A binder for this site has to cover greasy side chains while also accommodating the charges at their edges. The target is a HigB family toxin from a type II toxin-antitoxin system of Cyanophyceae, and the binder is a nanobody, numbered sequentially along its chain rather than by an antibody convention. All structures and effects on binding described here come from a predictive model, not from experiments.

Target sequence: MELIRKAQLRNDASKYGDTKRVVEEWISIVKDADWNDITKVRKTYPSADYVKGKTVFNIKGNSYRLITIIDYSLKLVVYETFLTHADYDKYQF

Starting nanobody: DVQLVESGGGLVQAGGSLRLSCAASGFTFSKYEMYWGRQAPGKGREWVSGISADGGDTAYASSVKGRFTISRDNAKNTLYLQMNNLKPEDTALYYCVKPNFRLGDERVTGGNSSYWGQGTQVTVSS

Backbone model:
């Protein structure tokens, strides 16, 4: 996949202890992935959710949610927001 | 209604340059990030480049990085792609693309389809 807004992801995640390694691993996996639907995403990340047009990844177990928008026809992943689990529960999708 | 009209395509020799333009209407252009996409003959569509709503952030596919430059003029509702050092592999129909979302919206509505223009043909000969 093409992954955009990586700099924003790194900046946002840097607020939360040692997220650097897990975020760089996620970036690497996405760049090497060839996802054509949510089923293929879930083969890579079984806990990934599709909510109101967005794809949500669990990062560092249940600690963080990484929110994206995926255009499968373009093979494009757009990073949007990085949240704690608690802050994600407050979001209304 | 959203309209995206590309221009500036043509036939050019390898190593040459072209500048593409996209005239946008039917939406608030300055509030949306914009993309260039392309489709080579017999191949799927691919993302080429993107630019943020204010023009401050740009991104490129690895195949074009260092050769292509995306820009925009929000006063003219126009998106641009400067293409330098063109290669035969760059031969494609090039599309202006408006995503179906804005970054920061709490939800994405209307599915996962973007708006695409009619395209402008770029042909790079050896």
């Amino acid at each position: 996949m093409e992954l955009i807004r990586k700099a924003q992801l790194r900046n946002d995640a840097s607020k939360y202890g040692d997220t650097k390694r897990v975020v760089e691993e996620w970036i690497s996996i996405v760049k090497d992935a060839d996802w054509n639907d949510i089923t293929k995403v879930r083969k890579t990340y079984p806990s990934a959710d599709y909510v109101k047009g967005k794809t949500v990844f669990n990062i560092k177990g249940n600690s963080y949610r990484l929110i994206t928008i995926i255009d499968y026809s373009l093979k494009l992943v757009v990073y949007e927001t990085f949240l704690t689990h608690a802050d994600y529960d407050k979001y209304q999708f | 209604d959203v309209q995206l009209v590309e221009s500036g395509g043509g036939l050019v020799q390898a190593g040459g340059s072209l500048r593409l333009s996209c005239a946008a209407s039917g939406f608030t252009f300055s509030k949306y990030e914009m993309y260039w996409g392309r489709q080579a003959p017999g191949k799927g569509r691919e993302w080429v480049s993107g630019i943020s709503a204010d023009g401050g952030d740009t991104a490129y596919a690895s195949s074009v990085k260092g050769r292509f430059t995306i820009s925009r003029d929000n006063a003219k509702n126009t998106l641009y792609l400067q293409m330098n050092n063109l290669k035969p592999e760059d031969t494609a129909l090039y599309y202006c693309v408006k995503p179906n979302f804005r970054l920061g919206d709490e939800r994405v509505t209307g599915g996962n389809s973007s708006y695409w223009g009619q395209g402008t043909q770029v042909t790079v000969s050896s």

The target offers a hydrophobic surface made of I4, I69, L74, L76 and V78, along with the charged E2, R5, K52, K54 and E80. The binder initially covers it with Y35 in CDR1, A59 in CDR2, the framework residues W47 and W116, and a long CDR3 that makes hydrogen bonds through its backbone. Each trial applies a few swaps to the current lead, which at first is the starting nanobody.

The first trial combines L103V, E106Y and R107P in CDR3. L103 rests on target R5, E106 grazes target K54, Q92 and F93, and R107 lies against the like-charged target K52. The variant comes out far behind in the prediction, with no reliable pose. Proline may distort the loop just before binder V108, which pairs backbone to backbone with target K52, but any of the swaps could be responsible.

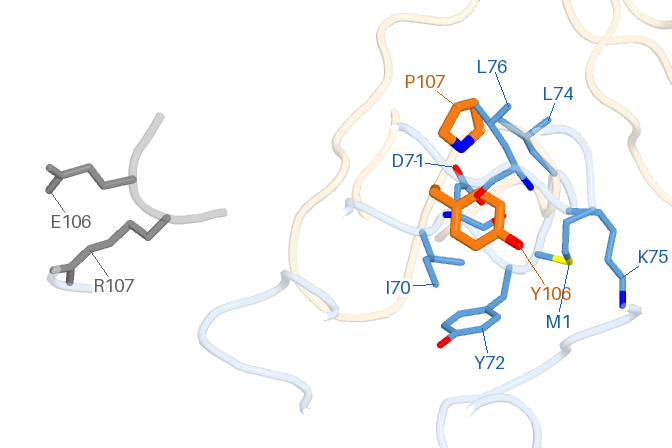
R107P and E106Y near target I70, D71, Y72 and L74, with old side chains in gray, new ones in orange and target residues in blue. Here and below, any dashes link polar atoms that lie close in one sampled model; some don't hold up in repeat predictions, and the text doesn't count them.

Trial 2 makes Y35R, R102H and G104D. Y35 sits on target I4 and L76, R102 only brushes target E80, and the backbone of G104 hydrogen-bonds to that same glutamate. By the model, binding becomes much less likely, and the complex is left uncertain. Two plausible causes are a positive charge on the hydrophobic surface and a new carboxylate beside target E80.

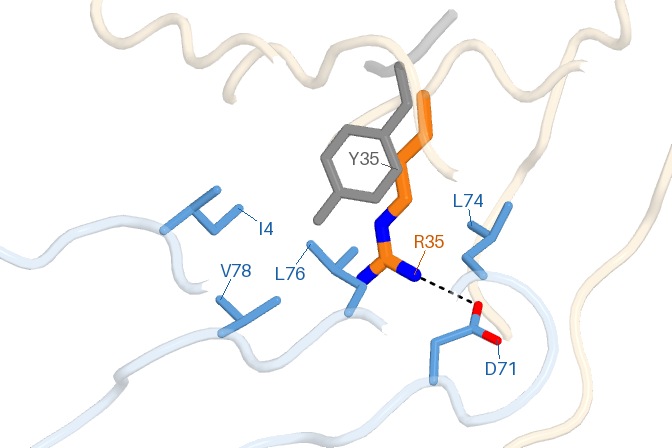
Y35R with target I4, L74, L76 and V78.

Trial 3 puts aromatic rings into CDR3 with R102F and R107Y, replacing the arginines near target E80 and K52, respectively. The pair is expected to hurt. No trustworthy pose emerges, so relieving the like-charge pairing with target K52 is apparently not enough to offset whatever these rings cost.

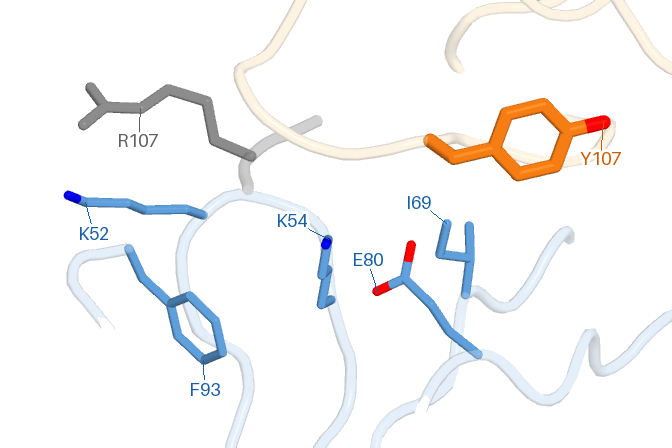
R107Y with target K52, K54 and I69.

In trial 4, E106K reverses a charge that lightly touches target K54, Q92 and F93, and G111P stiffens a CDR3 position with no lasting contact. The prediction is about level, and the current lead stays. K106 hydrogen-bonds through its backbone to target K54 and leans on target Q92, while binder N112 gains a hydrogen bond to the backbone of target I70. P111 finds no steady partner. The added contacts bring no clear predicted benefit.

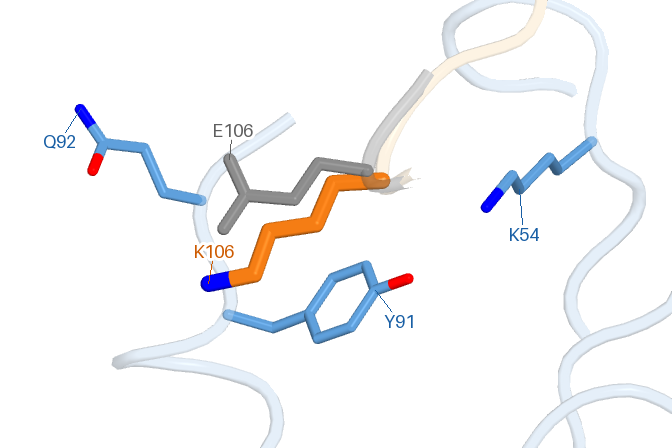
E106K with target K54, Y91 and Q92.

Trial 5 pairs K31N, at a CDR1 position with no regular target contact, with R107S, at the arginine lying on target K52. The model finds this variant far less likely to bind and cannot place it with confidence. Suspicion falls on the loss of a long side chain against target K52, although an indirect effect of K31N is possible.

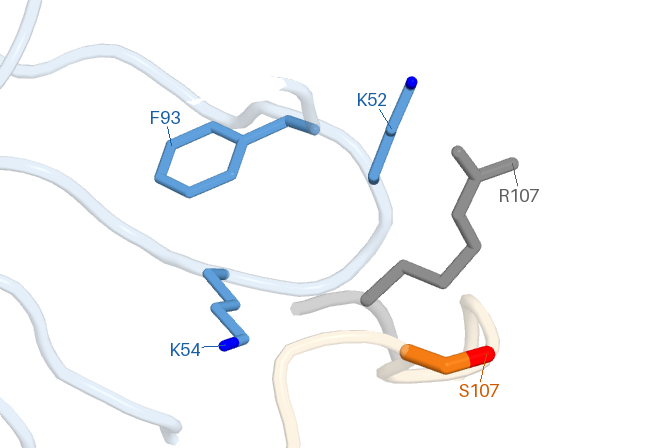
R107S with target K52, K54 and F93.

Trial 6 brings Y35W, F101S and S114V. Y35 covers target I4 and L76, while in CDR3, F101 contacts target I69 and S114 skims target D71. These swaps are expected to hurt badly. There is no dependable structure to inspect, but serine gives up the ring that covers target I69, and tryptophan may be too bulky for the tyrosine's place.

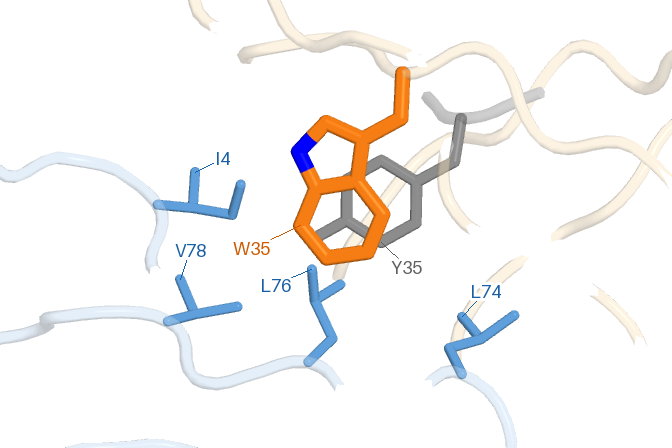
Y35W with target I4, L74, L76 and V78.

Trial 7 changes two of those positions with Y35H and S114G, again replacing the tyrosine on target I4 and L76 and the serine near target D71. It falls far behind in the prediction, without a settled pose. Histidine, smaller and more polar, is probably a poor partner for aliphatic side chains, and glycine may also loosen the base of CDR3.

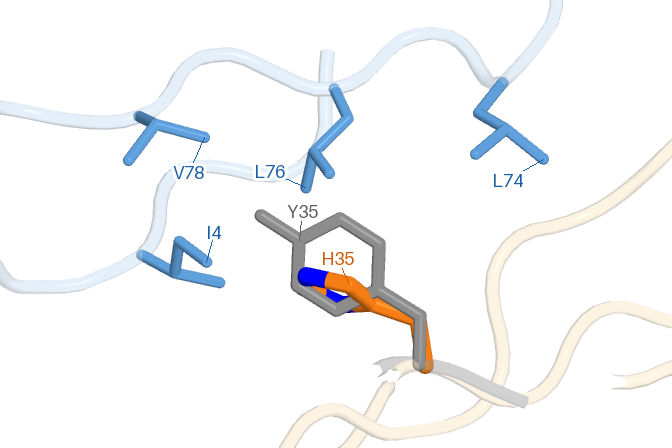
Y35H with target I4, L74, L76 and V78.

Trial 8 makes L103V, G104D and R107G, at residues that meet target R5, E80 and K52, respectively. Binding is much less likely, by the model, and the pose is again unresolved. Two contacting side chains shrink while an acid arrives next to target E80, so the cause cannot be narrowed to one swap.

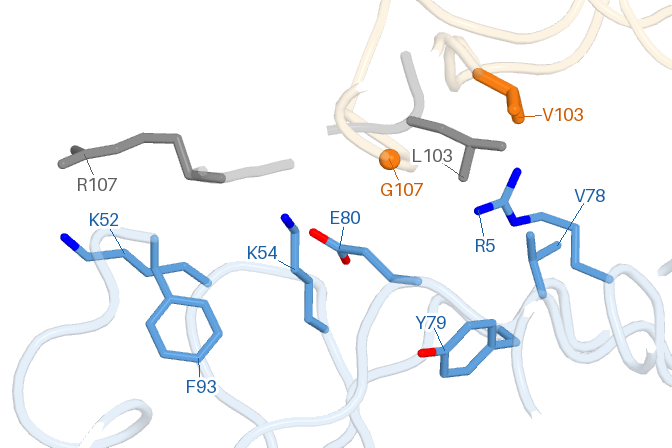
L103V and R107G with target R5, K52, K54 and E80.

In trial 9, F101L replaces the ring on target I69, R107Q neutralizes the arginine on target K52, and S114I enlarges the serine near target D71. The result trails far behind in the prediction and has no credible pose. Leucine keeps hydrophobic character and glutamine keeps some length, which suggests either that those properties are insufficient or that isoleucine fits poorly at binder position 114.

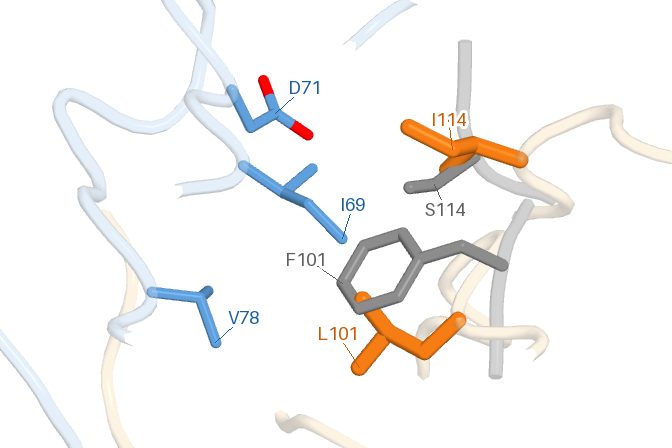
F101L and S114I with target I69, D71 and V78.

Trial 10 combines E33M in CDR1 with E106K. E33 makes only glancing contact with target I4 and V78, as E106 does with target K54, Q92 and F93. The variant comes out far ahead in the prediction and becomes the current lead, carrying both swaps forward. M33 and binder F101 now pack against target V78, and binder N112 meets target D71, while K106 remains loosely engaged. Methionine is the likelier contributor, since it replaces a charge at a hydrophobic surface and E106K brought no gain alongside G111P. Neither swap is tested alone, however.

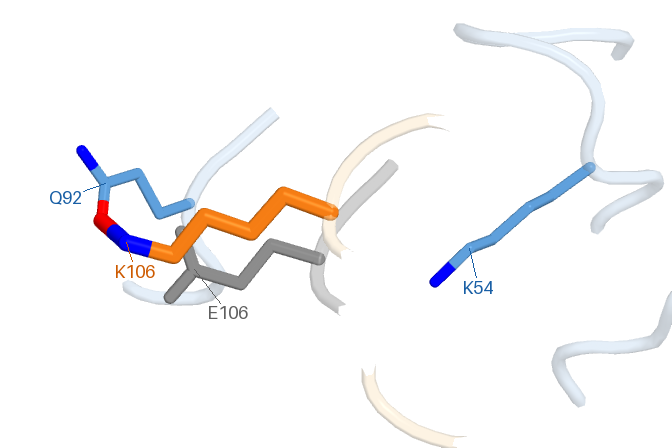
E106K with target K54 and Q92.

Trial 11 applies D105F and K106I in CDR3. D105 hydrogen-bonds to target K54 through its backbone, and K106 lightly touches target K52, K54, Q92 and F93. The model expects this to hurt considerably. F105 keeps the hydrogen bond, I106 only grazes the two lysines, and binder L103 reaches target V78. However, binder R107 loses its packing on target K52, and binder V108 its packing on target K54 and I69. Hydrophobic residues at this polar edge may shift the neighboring stretch of loop.

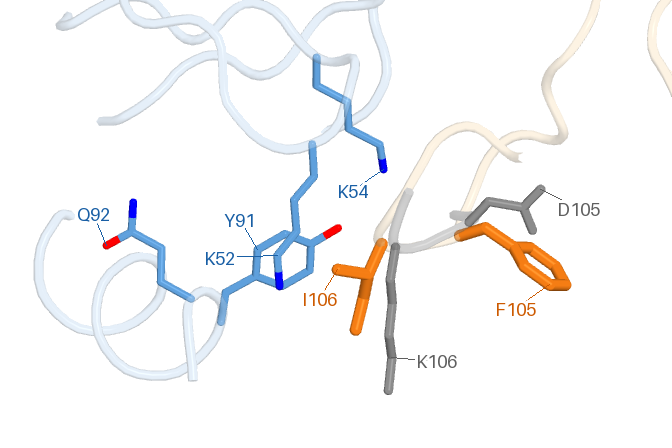
K106I and D105F with target K52, K54, Y91 and Q92.

Trial 12 makes A59G, R107E and N112M, at residues lying on target I4, K52 and D71, respectively. This design is more likely to bind, by the model, and all three swaps pass into the current lead. E107 still packs on target K52, now with the opposite charge, although no salt bridge appears. G59 scarcely reaches target I4 and M112 has no steady contact. The backbone of binder S62 gains a hydrogen bond to target E2, while binder W47 and F101 lose contact with target I4 and V78, respectively. The charge reversal is an attractive explanation: unlike the earlier replacements at 107, glutamate offers both reach and complementary charge. The other swaps may share the credit.

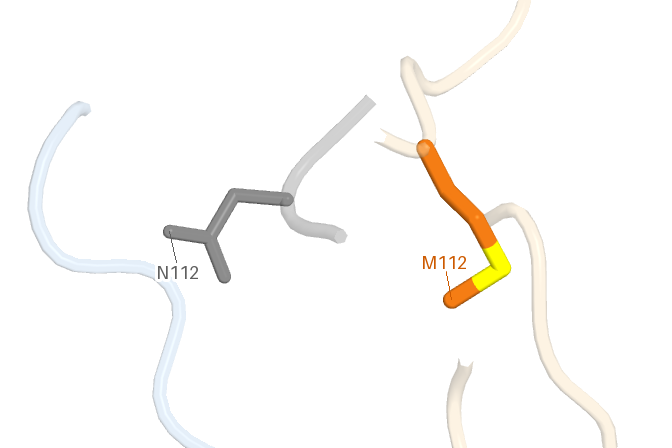
N112M, with the old and new binders superposed.

Trial 13 pairs D57T in CDR2 with G104N. D57 lies against target R5, and G104 makes its backbone bond to target E80. The prediction puts the variant far behind, with no convincing pose. Threonine removes an acid from beside an arginine, and asparagine may crowd a spot suited to glycine even though it adds no charge.

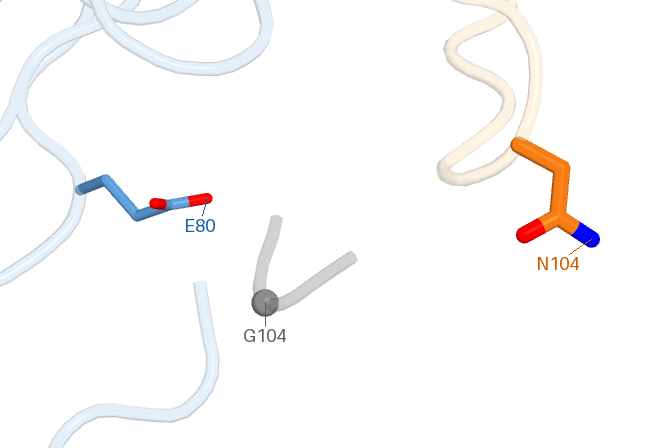
G104N with target E80.

Trial 14 introduces S52D in CDR2 and G110D and G111P in CDR3, all at positions without steady target contact. The swaps are expected to help, and they are kept in the current lead. Binder D52 forms a salt bridge with target R5, P111 settles on target G53, and D110 has no regular partner. Binder D57 also hydrogen-bonds to the backbone of target Q8, binder W47 regains target I4, and binder M112 meets target D71. The salt bridge is the most direct explanation, though proline may also steady the loop in this setting.

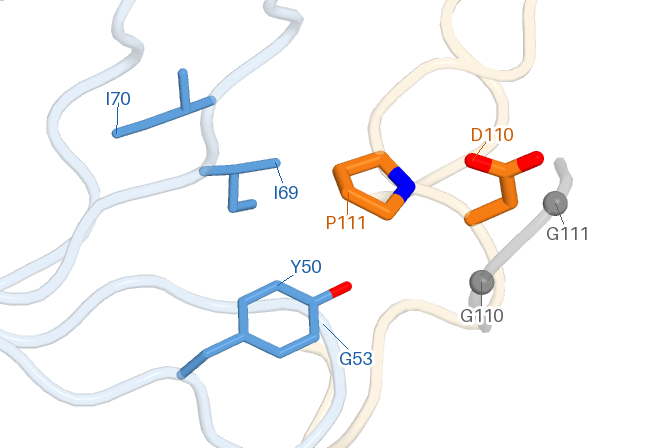
G111P and G110D with target Y50, G53, I69 and I70.

Trial 15 slightly enlarges three residues with G59A, G104S and V108L. G59 is just within reach of target I4, G104 bonds to target E80, and V108 pairs with the backbone of target K52 while covering target G53 and I69. The model rates binding as far less likely, so the current lead stands. A59 packs on target I4, L108 keeps the valine's contacts and adds target K54, and binder D57 bonds to the backbone of target A7. S104, however, loses the hydrogen bond to target E80. Every variant that replaces this glycine falls far behind, which suggests that the position has little room for a side chain or needs a backbone shape that glycine favors.

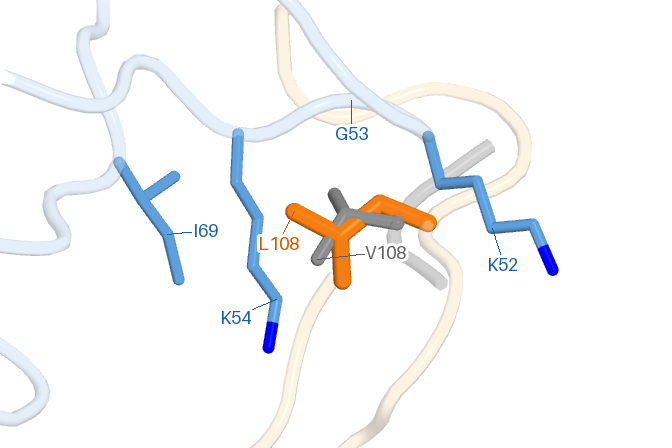
V108L with target K52, G53, K54 and I69.

Trial 16 makes Y35F and P111L. In the current lead, Y35 lies on target L74 and L76, and P111 on target G53. The variant comes out behind in the prediction. F35 retains only target L76, L111 moves onto target I69 and D71, and binder M112 trades target D71 and Y72 for S73. Losing the tyrosine's hydroxyl or the proline's rigidity could each disturb the fit, and the contacts do not distinguish between them.

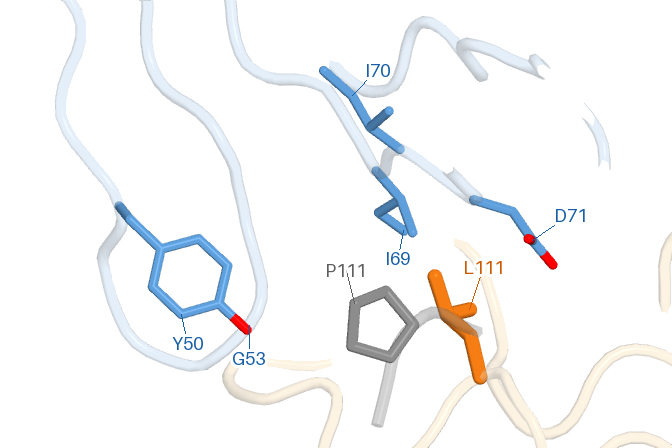
P111L with target Y50, G53, I69, I70 and D71.

The best design overall is that of trial 14, which carries E33M, S52D, A59G, E106K, R107E, G110D, G111P and N112M. It comes out far ahead of the starting nanobody in the prediction, with a confidently modelled interface.

Final nanobody: DVQLVESGGGLVQAGGSLRLSCAASGFTFSKYMMYWGRQAPGKGREWVSGIDADGGDTGYASSVKGRFTISRDNAKNTLYLQMNNLKPEDTALYYCVKPNFRLGDKEVTDPMSSYWGQGTQVTVSS

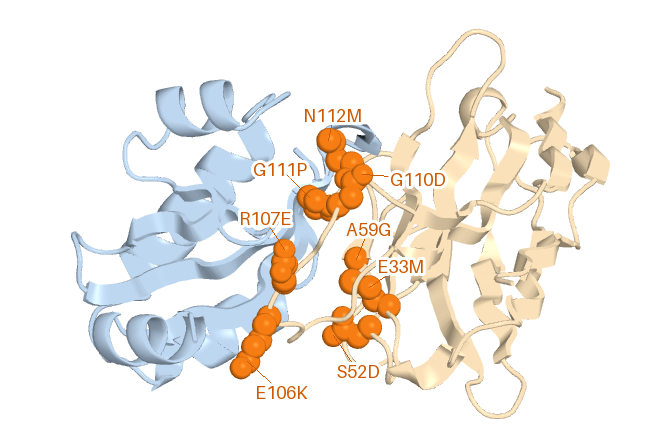
The final complex, with the target in pale blue, the binder in pale orange and the side chains that differ from the start as orange spheres.

For this target, the predictions favor nonpolar cover across the hydrophobic surface: binder M33 on target I4 and V78, binder Y35, W47 and W116 around target L74 and L76, and binder F101 and V108 on target I69. At the basic edges they favor acids, with binder D52 and D57 at target R5 and binder E107 at target K52. CDR3 supplies backbone hydrogen bonds from G104, D105 and V108 to target E80, K54 and K52, respectively. In the final model, binder K106 also bonds to the backbone of target F93, binder P111 rests on target G53, and binder M112 on target D71 and Y72.

The predictions argue against replacing binder Y35, F101 or G104, shortening L103, placing the tested neutral residues at 107, or making 105 and 106 hydrophobic together. Because every swap is tried in combination, these preferences remain inferences about individual positions. Taken together, they favor matching charge at the edges of the site while preserving the CDR3 shape that brings its backbone to the target.